Designing a minibinder against ribosomal protein uS11

The target is small ribosomal subunit protein uS11 from Dictyoglomus turgidum.

Target sequence: MAKKKRTRGPKKEKRIVPVGVAHINSTFNNTIVTITDPEGNVLTWGSGGTAGFKGTKKGTPFAAQLAAEMAAKKAISEYGMKKVDVLVKGPGPGRETAIRALQAAGLEISLIKDVTPIPHNGCRPPRRRRV

Starting binder: GPEKRIAKQLIDKDGKIPRYQIYDSDGKQVFDMEMKDNAKNRETMREIEQDYEDDGIEIIIEKEYLNQ

Modelled complex:
Amino acid sequence: MAKKKRTRGPKKEKRIVPVGVAHINSTFNNTIVTITDPEGNVLTWGSGGTAGFKGTKKGTPFAAQLAAEMAAKKAISEYGMKKVDVLVKGPGPGRETAIRALQAAGLEISLIKDVTPIPHNGCRPPRRRRV
Amino acid sequence: GPEKRIAKQLIDKDGKIPRYQIYDSDGKQVFDMEMKDNAKNRETMREIEQDYEDDGIEIIIEKEYLNQ
Repeated sequence: MAKKKRTRGPKKEKRIVPVGVAHINSTFNNTIVTITDPEGNVLTWGSGGTAGFKGTKKGTPFAAQLAAEMAAKKAISEYGMKKVDVLVKGPGPGRETAIRALQAAGLEISLIKDVTPIPHNGCRPPRRRRV
Repeated sequence: GPEKRIAKQLIDKDGKIPRYQIYDSDGKQVFDMEMKDNAKNRETMREIEQDYEDDGIEIIIEKEYLNQ
């Protein structure tokens, strides 16, 4: 008697997303590159950690390059992505490097916008969680 | 000592998370992204949290209700 267990079915999606948004969050400790469609659905992401770095090395320009390259190559290969608007946040040394890596991987950059948050009176970080 | 960060989920009136933020122990924002709230995007948020936890950083989840 054969003992076959049902496994999860395939979930390979073949969706073409020729234009998307690359969100670069760069700090001195890590750079995270997230590529979404125009509606905000995350398609792929990369980070210093996914590139194999640990600790503060995640925030280096080289880690940022690899993070962006990984995210972009996957967006191109799996979604046929051609163009991105780039939204950049944070002061990290990898922000320019990540942008250049997106371009080098084959994405055309339509727009670059620095969206680093500006403090607001009504939207504050958690004040009572100081350690 | 162990480093901590606050992963803030901004909750709208429908119970969705249209924005996700991470703050360091000094209160500086280290991540911010508007996103659609769905299962894949929630899993991405968890993966990003795991990336910090792999470095020994404790992630504390907080919720901020936008229509309060």

All structures and binding effects described here are computed predictions, not laboratory measurements.

1. M33L. The binder's Met33, on its third strand, packs against the target's His23 and Thr34. Following this swap, the target is predicted to be bound better than by the starting binder. Leu33 touches the same residues, so the gain may come from a less flexible hydrophobic side chain filling the same spot. This variant becomes the working design.

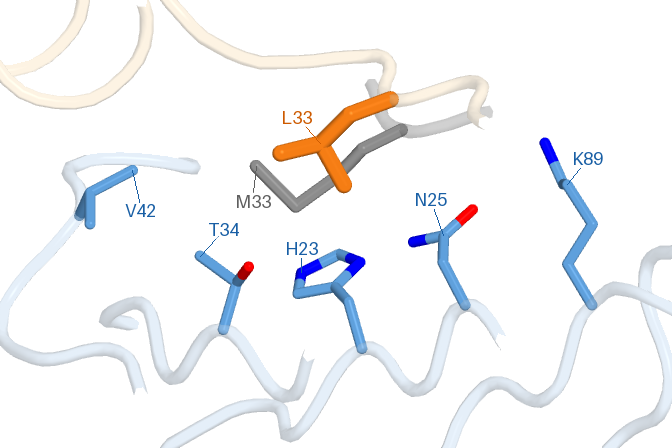
M33L near the target's His23 and Thr34, with the old side chain gray, the new one orange and target residues blue. In every panel, a dashed line is a polar contact in that particular model; the text counts only contacts that most of the models share.

2. K36R+N41D. The binder's loop residue Lys36 rests against the target's Glu39 and shares a backbone hydrogen bond with Gly40. The binder's Asn41, in the helix, hydrogen-bonds to the backbone of the target's Gly40 and Val42. Set against the working design, this variant is a far weaker predicted binder. It has no reliable placement on the target. Aspartate cannot donate hydrogen bonds as asparagine does, which may matter, but the arginine could also be responsible.

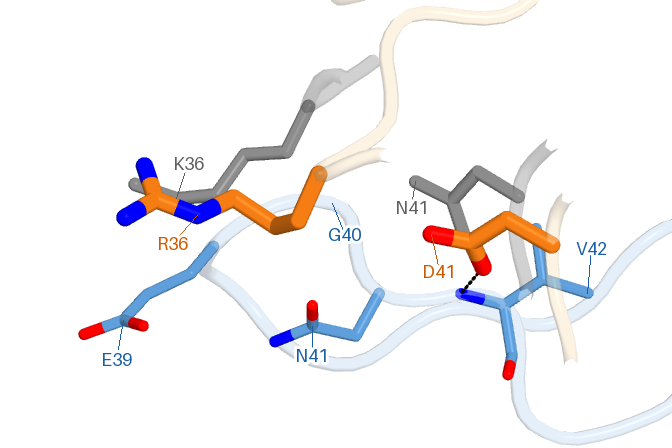
K36R+N41D beside the target's Glu39, Gly40, Asn41 and Val42.

3. D55Y. The binder's helix residue Asp55 forms a salt bridge with the target's Lys58 and a hydrogen bond to the backbone of Gly55. Modelled binding after the swap is much weaker. No dependable pose emerges, probably because a bulky, neutral ring cannot stand in for a short carboxylate.

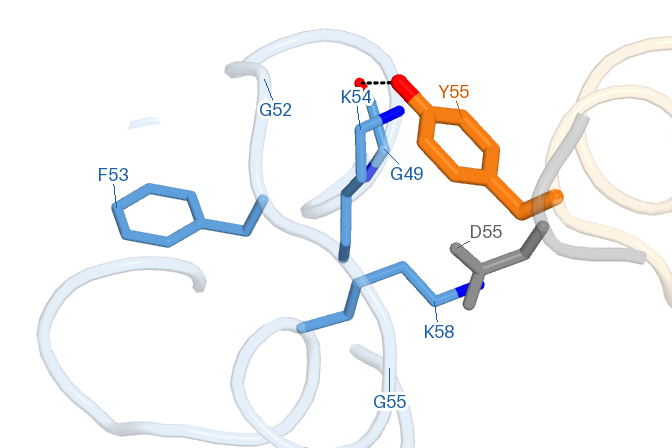
D55Y with the target's Lys54, Gly55 and Lys58.

4. L33A+D51N. The binder's Leu33 lies on the target's His23 and Thr34, while its helix residue Asp51 touches Trp45 and hydrogen-bonds with Ser47 and Lys58. Here predicted binding suffers badly. The complex is too uncertain to read contacts from. Alanine gives up hydrophobic bulk and asparagine removes a negative charge near a lysine, so either could be the cause.

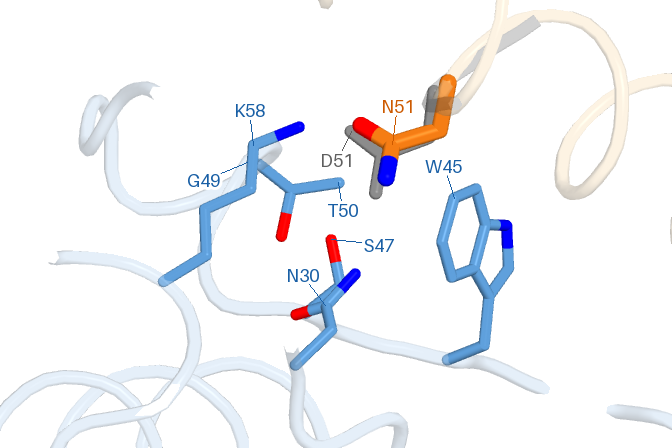
D51N overlaid on the earlier design's pose, near the target's Trp45, Ser47 and Lys58.

5. L33S. This replaces only the binder leucine that covers the target's His23 and Thr34. In the prediction, it seems to hurt binding severely. The binder finds no convincing position, which suggests that a small, polar side chain leaves this patch poorly filled.

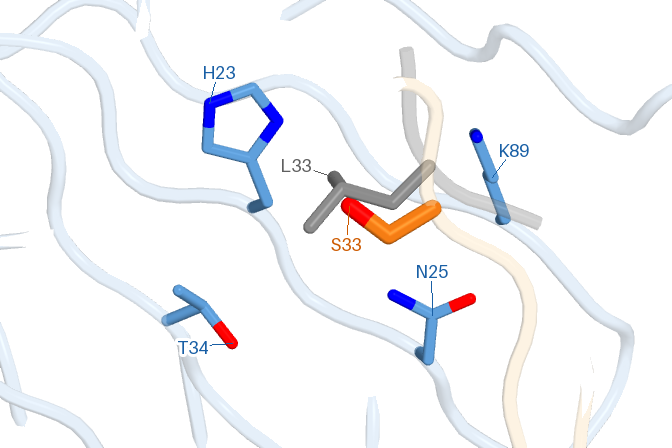
L33S next to the target's His23 and Thr34.

6. D55N. The binder's Asp55 pairs with the target's Lys58 and bonds to the Gly55 backbone. Following this swap, the target is expected to be bound less well than by the working design. Asn55 still leans on Lys58 but makes neither the salt bridge nor the hydrogen bond. The binder's Gln29 gains a hydrogen bond to the target's Lys89, while the backbones of the binder's Asp32 and Asp51 lose theirs to Lys89 and Lys58, respectively. Asparagine is about the size of aspartate, so the missing charge is the likely cause.

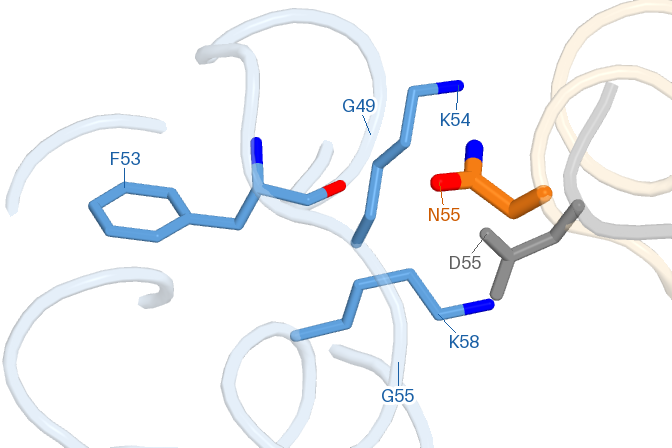
D55N near the target's Gly55 and Lys58.

7. G27A+Q29L. Both positions are in a binder loop, where Gly27 has no lasting target contact and Gln29 rests on the target's Pro117. Compared with the working design, this variant is a roughly equivalent predicted binder. Ala27 stays clear of the target, Leu29 keeps the proline contact, and the binder's Asp32 now reaches Pro117 too. Extra hydrophobicity seems to add little here, and the swaps are not kept.

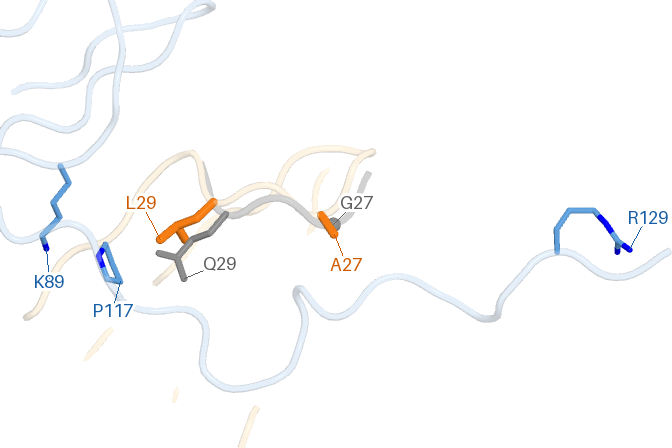
G27A+Q29L with the target's Lys89, Pro117 and Arg129.

8. Q29R+L33Y. The binder's Gln29 touches the target's Pro117, and Leu33 sits against His23 and Thr34. Computed binding after these swaps is far weaker. There is no trustworthy pose. Tyrosine may be too large for the leucine's spot, and arginine adds positive charge against an already basic target, but this variant cannot separate the two.

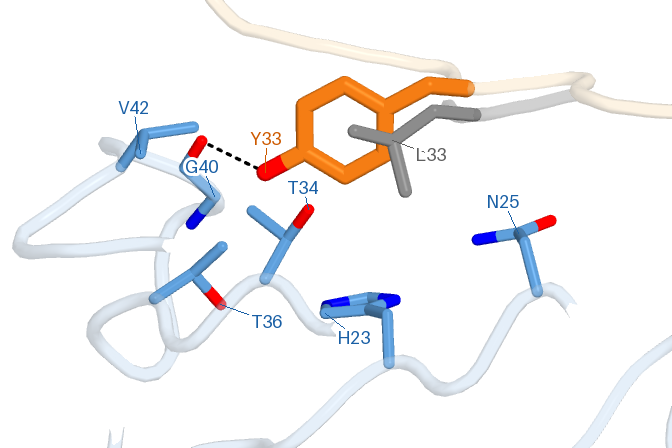
L33Y near the target's His23, Thr34 and Val42.

9. I6V+D55A. Ile6, on the binder's first strand, makes no consistent target contact, whereas Asp55 holds the target's Gly55 and Lys58. With this pair, predicted binding drops sharply. No clear binding mode survives. Alanine can make neither of the aspartate's polar interactions, which fits the earlier results at position 55, though the valine may contribute.

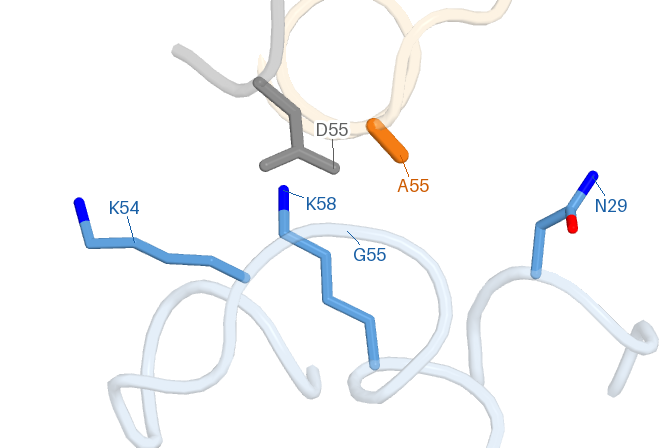
D55A beside the target's Lys54, Gly55 and Lys58.

10. L33K. The swap again concerns the binder side chain packed on the target's His23 and Thr34. It appears to hurt modelled binding greatly. The binder's placement becomes uncertain. Lysine is about as long as the original methionine, so its charge is the likelier problem, particularly with the target's Lys89 nearby.

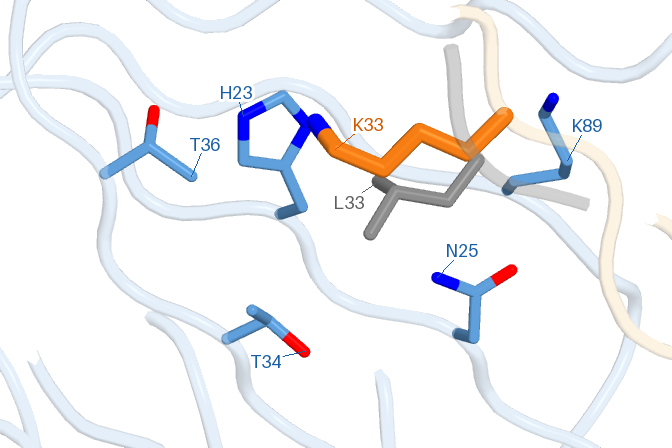
L33K overlaid on the earlier design's pose, with the target's His23, Thr34 and Lys89.

11. N41K+D51E. In the binder's helix, Asn41 bonds to the backbone of the target's Gly40 and Val42, and Asp51 meets Trp45, Ser47 and Lys58. Following these swaps, the target is predicted to be bound far worse than by the working design. No credible pose is found. Both replacements are longer and may overshoot closely spaced hydrogen-bond partners, but neither can be blamed individually.

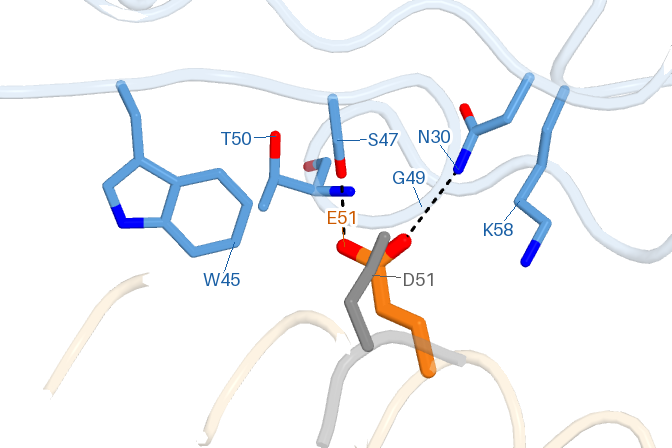
D51E among the target's Asn30, Trp45, Ser47 and Lys58.

12. K8R+D55E. Lys8, on the binder's first strand, has no regular partner on the target, and Asp55 engages the target's Gly55 and Lys58. Against the working design, this variant is a weaker binder in the prediction. The pose shifts, with Arg8 grazing the target's Cys123 and Glu55 only brushing Gly49 and Lys54. The binder's Leu33 loses the target's Thr34, and its Tyr52 loses Ile32. Glutamate keeps the charge but not the salt bridge, so length probably matters too, although the arginine may play a part.

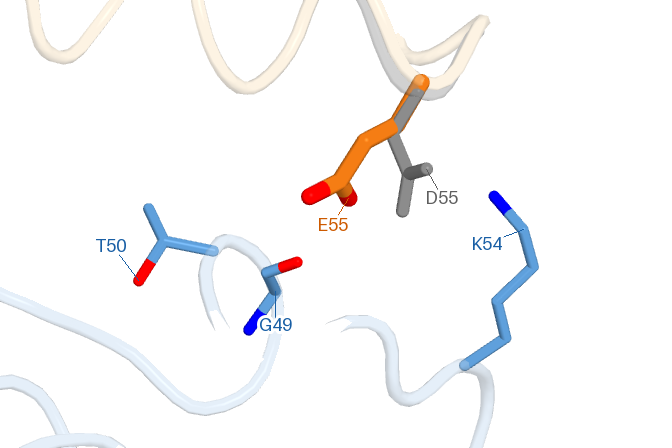
D55E with the old binder overlaid on the new pose, near the target's Gly49, Thr50 and Lys54.

13. L33Y. Tyrosine now goes in alone, replacing the binder leucine on the target's His23 and Thr34. Expected binding after the swap is much weaker. The pose is unreliable, so tyrosine is enough to produce the loss seen in variant 8. Its large, rigid ring probably does not fit.

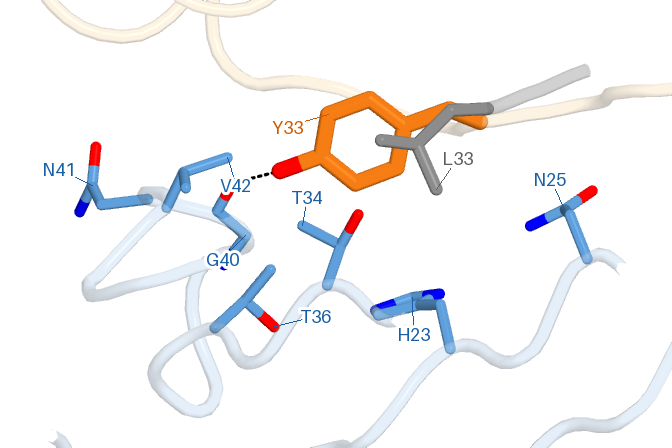
L33Y with the target's His23, Thr34, Thr36 and Val42.

14. E3Q+R5L. Glu3, in the binder's N-terminal loop, has no stable target contact, and Arg5, on the first strand, only skims the target's Asn29. With these swaps, predicted binding improves greatly. Neither new residue holds on to the target, so the contacts do not explain the gain. Leucine might stabilize the strand, or losing the arginine might ease repulsion from the basic target. Both swaps enter the working design.

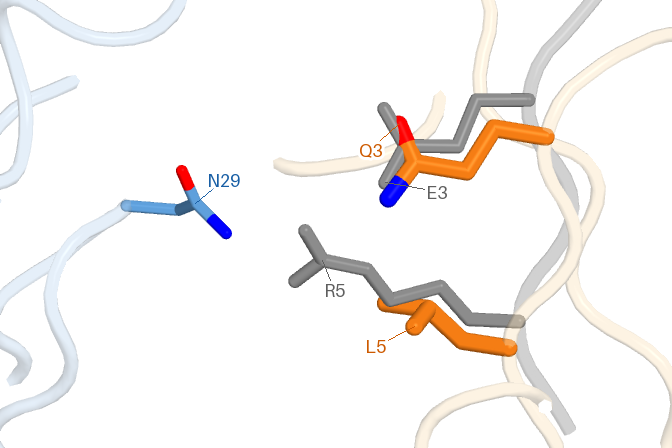
E3Q+R5L with the target's Asn29.

15. D32S+I48E. Asp32, on the binder's third strand, forms a salt bridge with the target's Lys89 and uses its backbone to hydrogen-bond with Asn25 and Lys89. The binder's helix residue Ile48 packs on the target's Ile32 and Trp45. The pair seems to hurt computed binding badly. No well-defined complex results. Serine cannot form the salt bridge and glutamate puts a charge on a hydrophobic patch, so both are plausible causes.

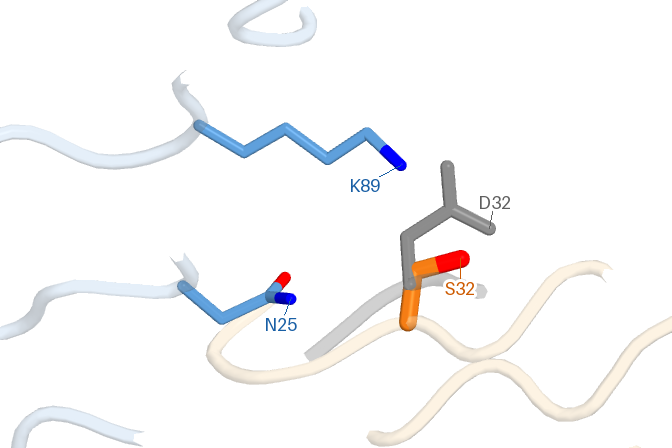
D32S overlaid on the earlier design's pose, beside the target's Asn25 and Lys89.

16. Q9E+M35L. Gln9, on the binder's first strand, has no persistent target contact, and the loop residue Met35 just grazes the target's Gly40. Following these swaps, the target is expected to be bound better than by the working design. Leu35 packs against the target's Val42, Glu9 stays out of the interface, and the binder's Gln29 lets go of Pro117. The new hydrophobic contact is a reasonable explanation, though added negative charge could also help. Both swaps are carried forward.

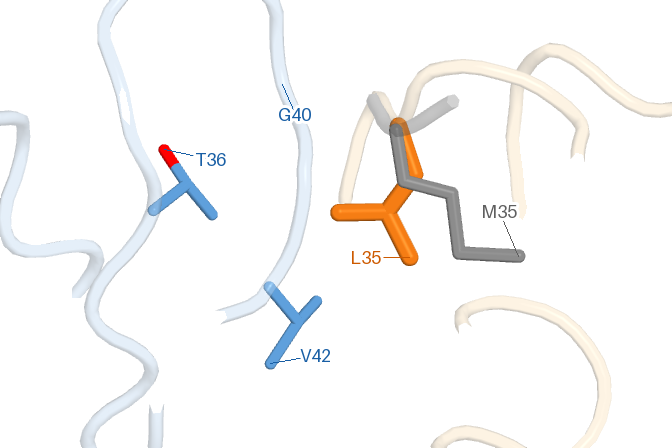
M35L near the target's Thr36, Gly40 and Val42.

17. K16N. Lys16 sits in a binder loop with no sustained target contact. Set against the working design, this variant is predicted to bind about equally well. Asn16 also stays away from the target, and the binder's Gln29 regains the target's Pro117. Removing this distant positive charge apparently does little, so the working design stays as it is.

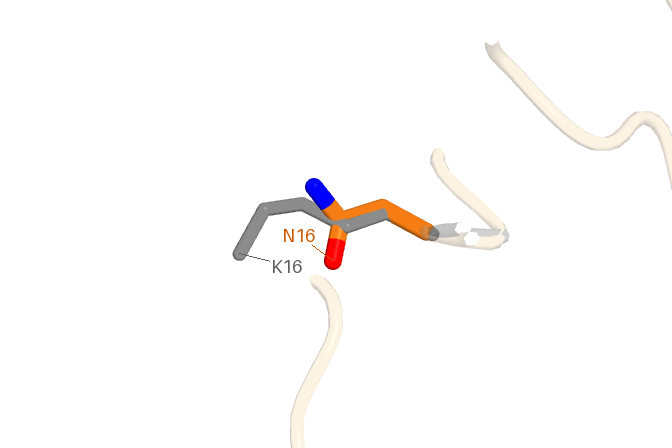
K16N, with no target residue close enough to draw.

18. F31S+T44W. Phe31, on the binder's third strand, packs on the target's Asn25 and Ile32, and Thr44, in the helix, lies against Val42 and Trp45. Modelled binding after these swaps is far weaker. The binder has no settled pose. Serine may leave a gap and tryptophan may crowd the helix, but their effects are not separated.

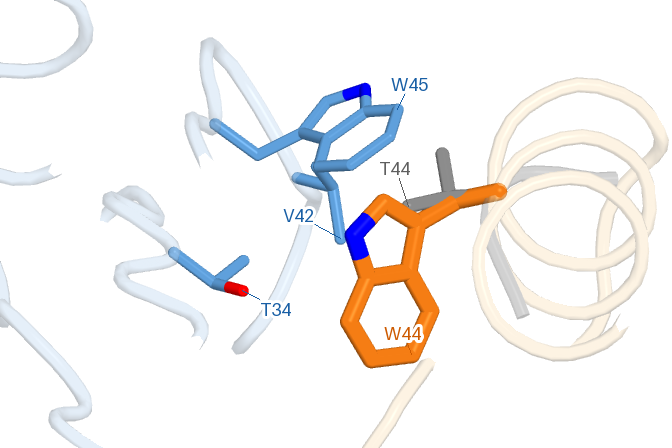
T44W near the target's Thr34, Val42 and Trp45.

The best design overall is variant 16, which carries E3Q+R5L+Q9E+M33L+M35L. It has a confidently modelled interface and is predicted to bind far better than the starting binder.

Final binder: GPQKLIAKELIDKDGKIPRYQIYDSDGKQVFDLELKDNAKNRETMREIEQDYEDDGIEIIIEKEYLNQ

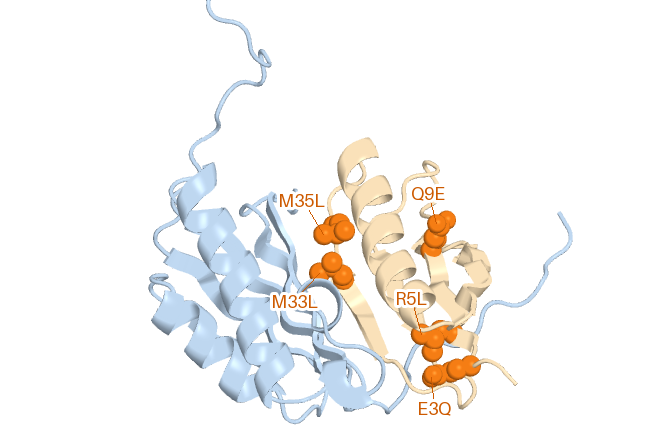
The whole final complex, with the target pale blue, the binder pale orange and the side chains that differ from the start as orange spheres.

The predictions favor a binder whose third strand and helix cover the target's sheet with well-fitted hydrophobic side chains. Binder position 33, against the target's His23 and Thr34, does best with leucine and accepts methionine, while serine, lysine and tyrosine do very poorly. The binder's Phe31, Ile48 and Tyr52 cover the target's Ile32, and Leu35, Thr44 and Ile48 pack along Val42 and Trp45.

Around that packing, the predictions favor short polar side chains. Binder position 55 prefers aspartate for the target's Lys58 and Gly55 backbone. The binder's Asp51 also pairs with Lys58, Asp32 pairs with Lys89, and Lys36 and Asn41 hold the target's loop from Glu39 to Val42. These last four were changed only in paired swaps, so their individual importance is less certain.

Avoid putting small, charged or aromatic residues at position 33, and avoid neutralizing or lengthening the interface aspartates. Binder positions 16, 27 and 29 tolerate the changes tried. Keep Gln3 and Leu5 together, since they bring a large predicted gain even without a steady target contact.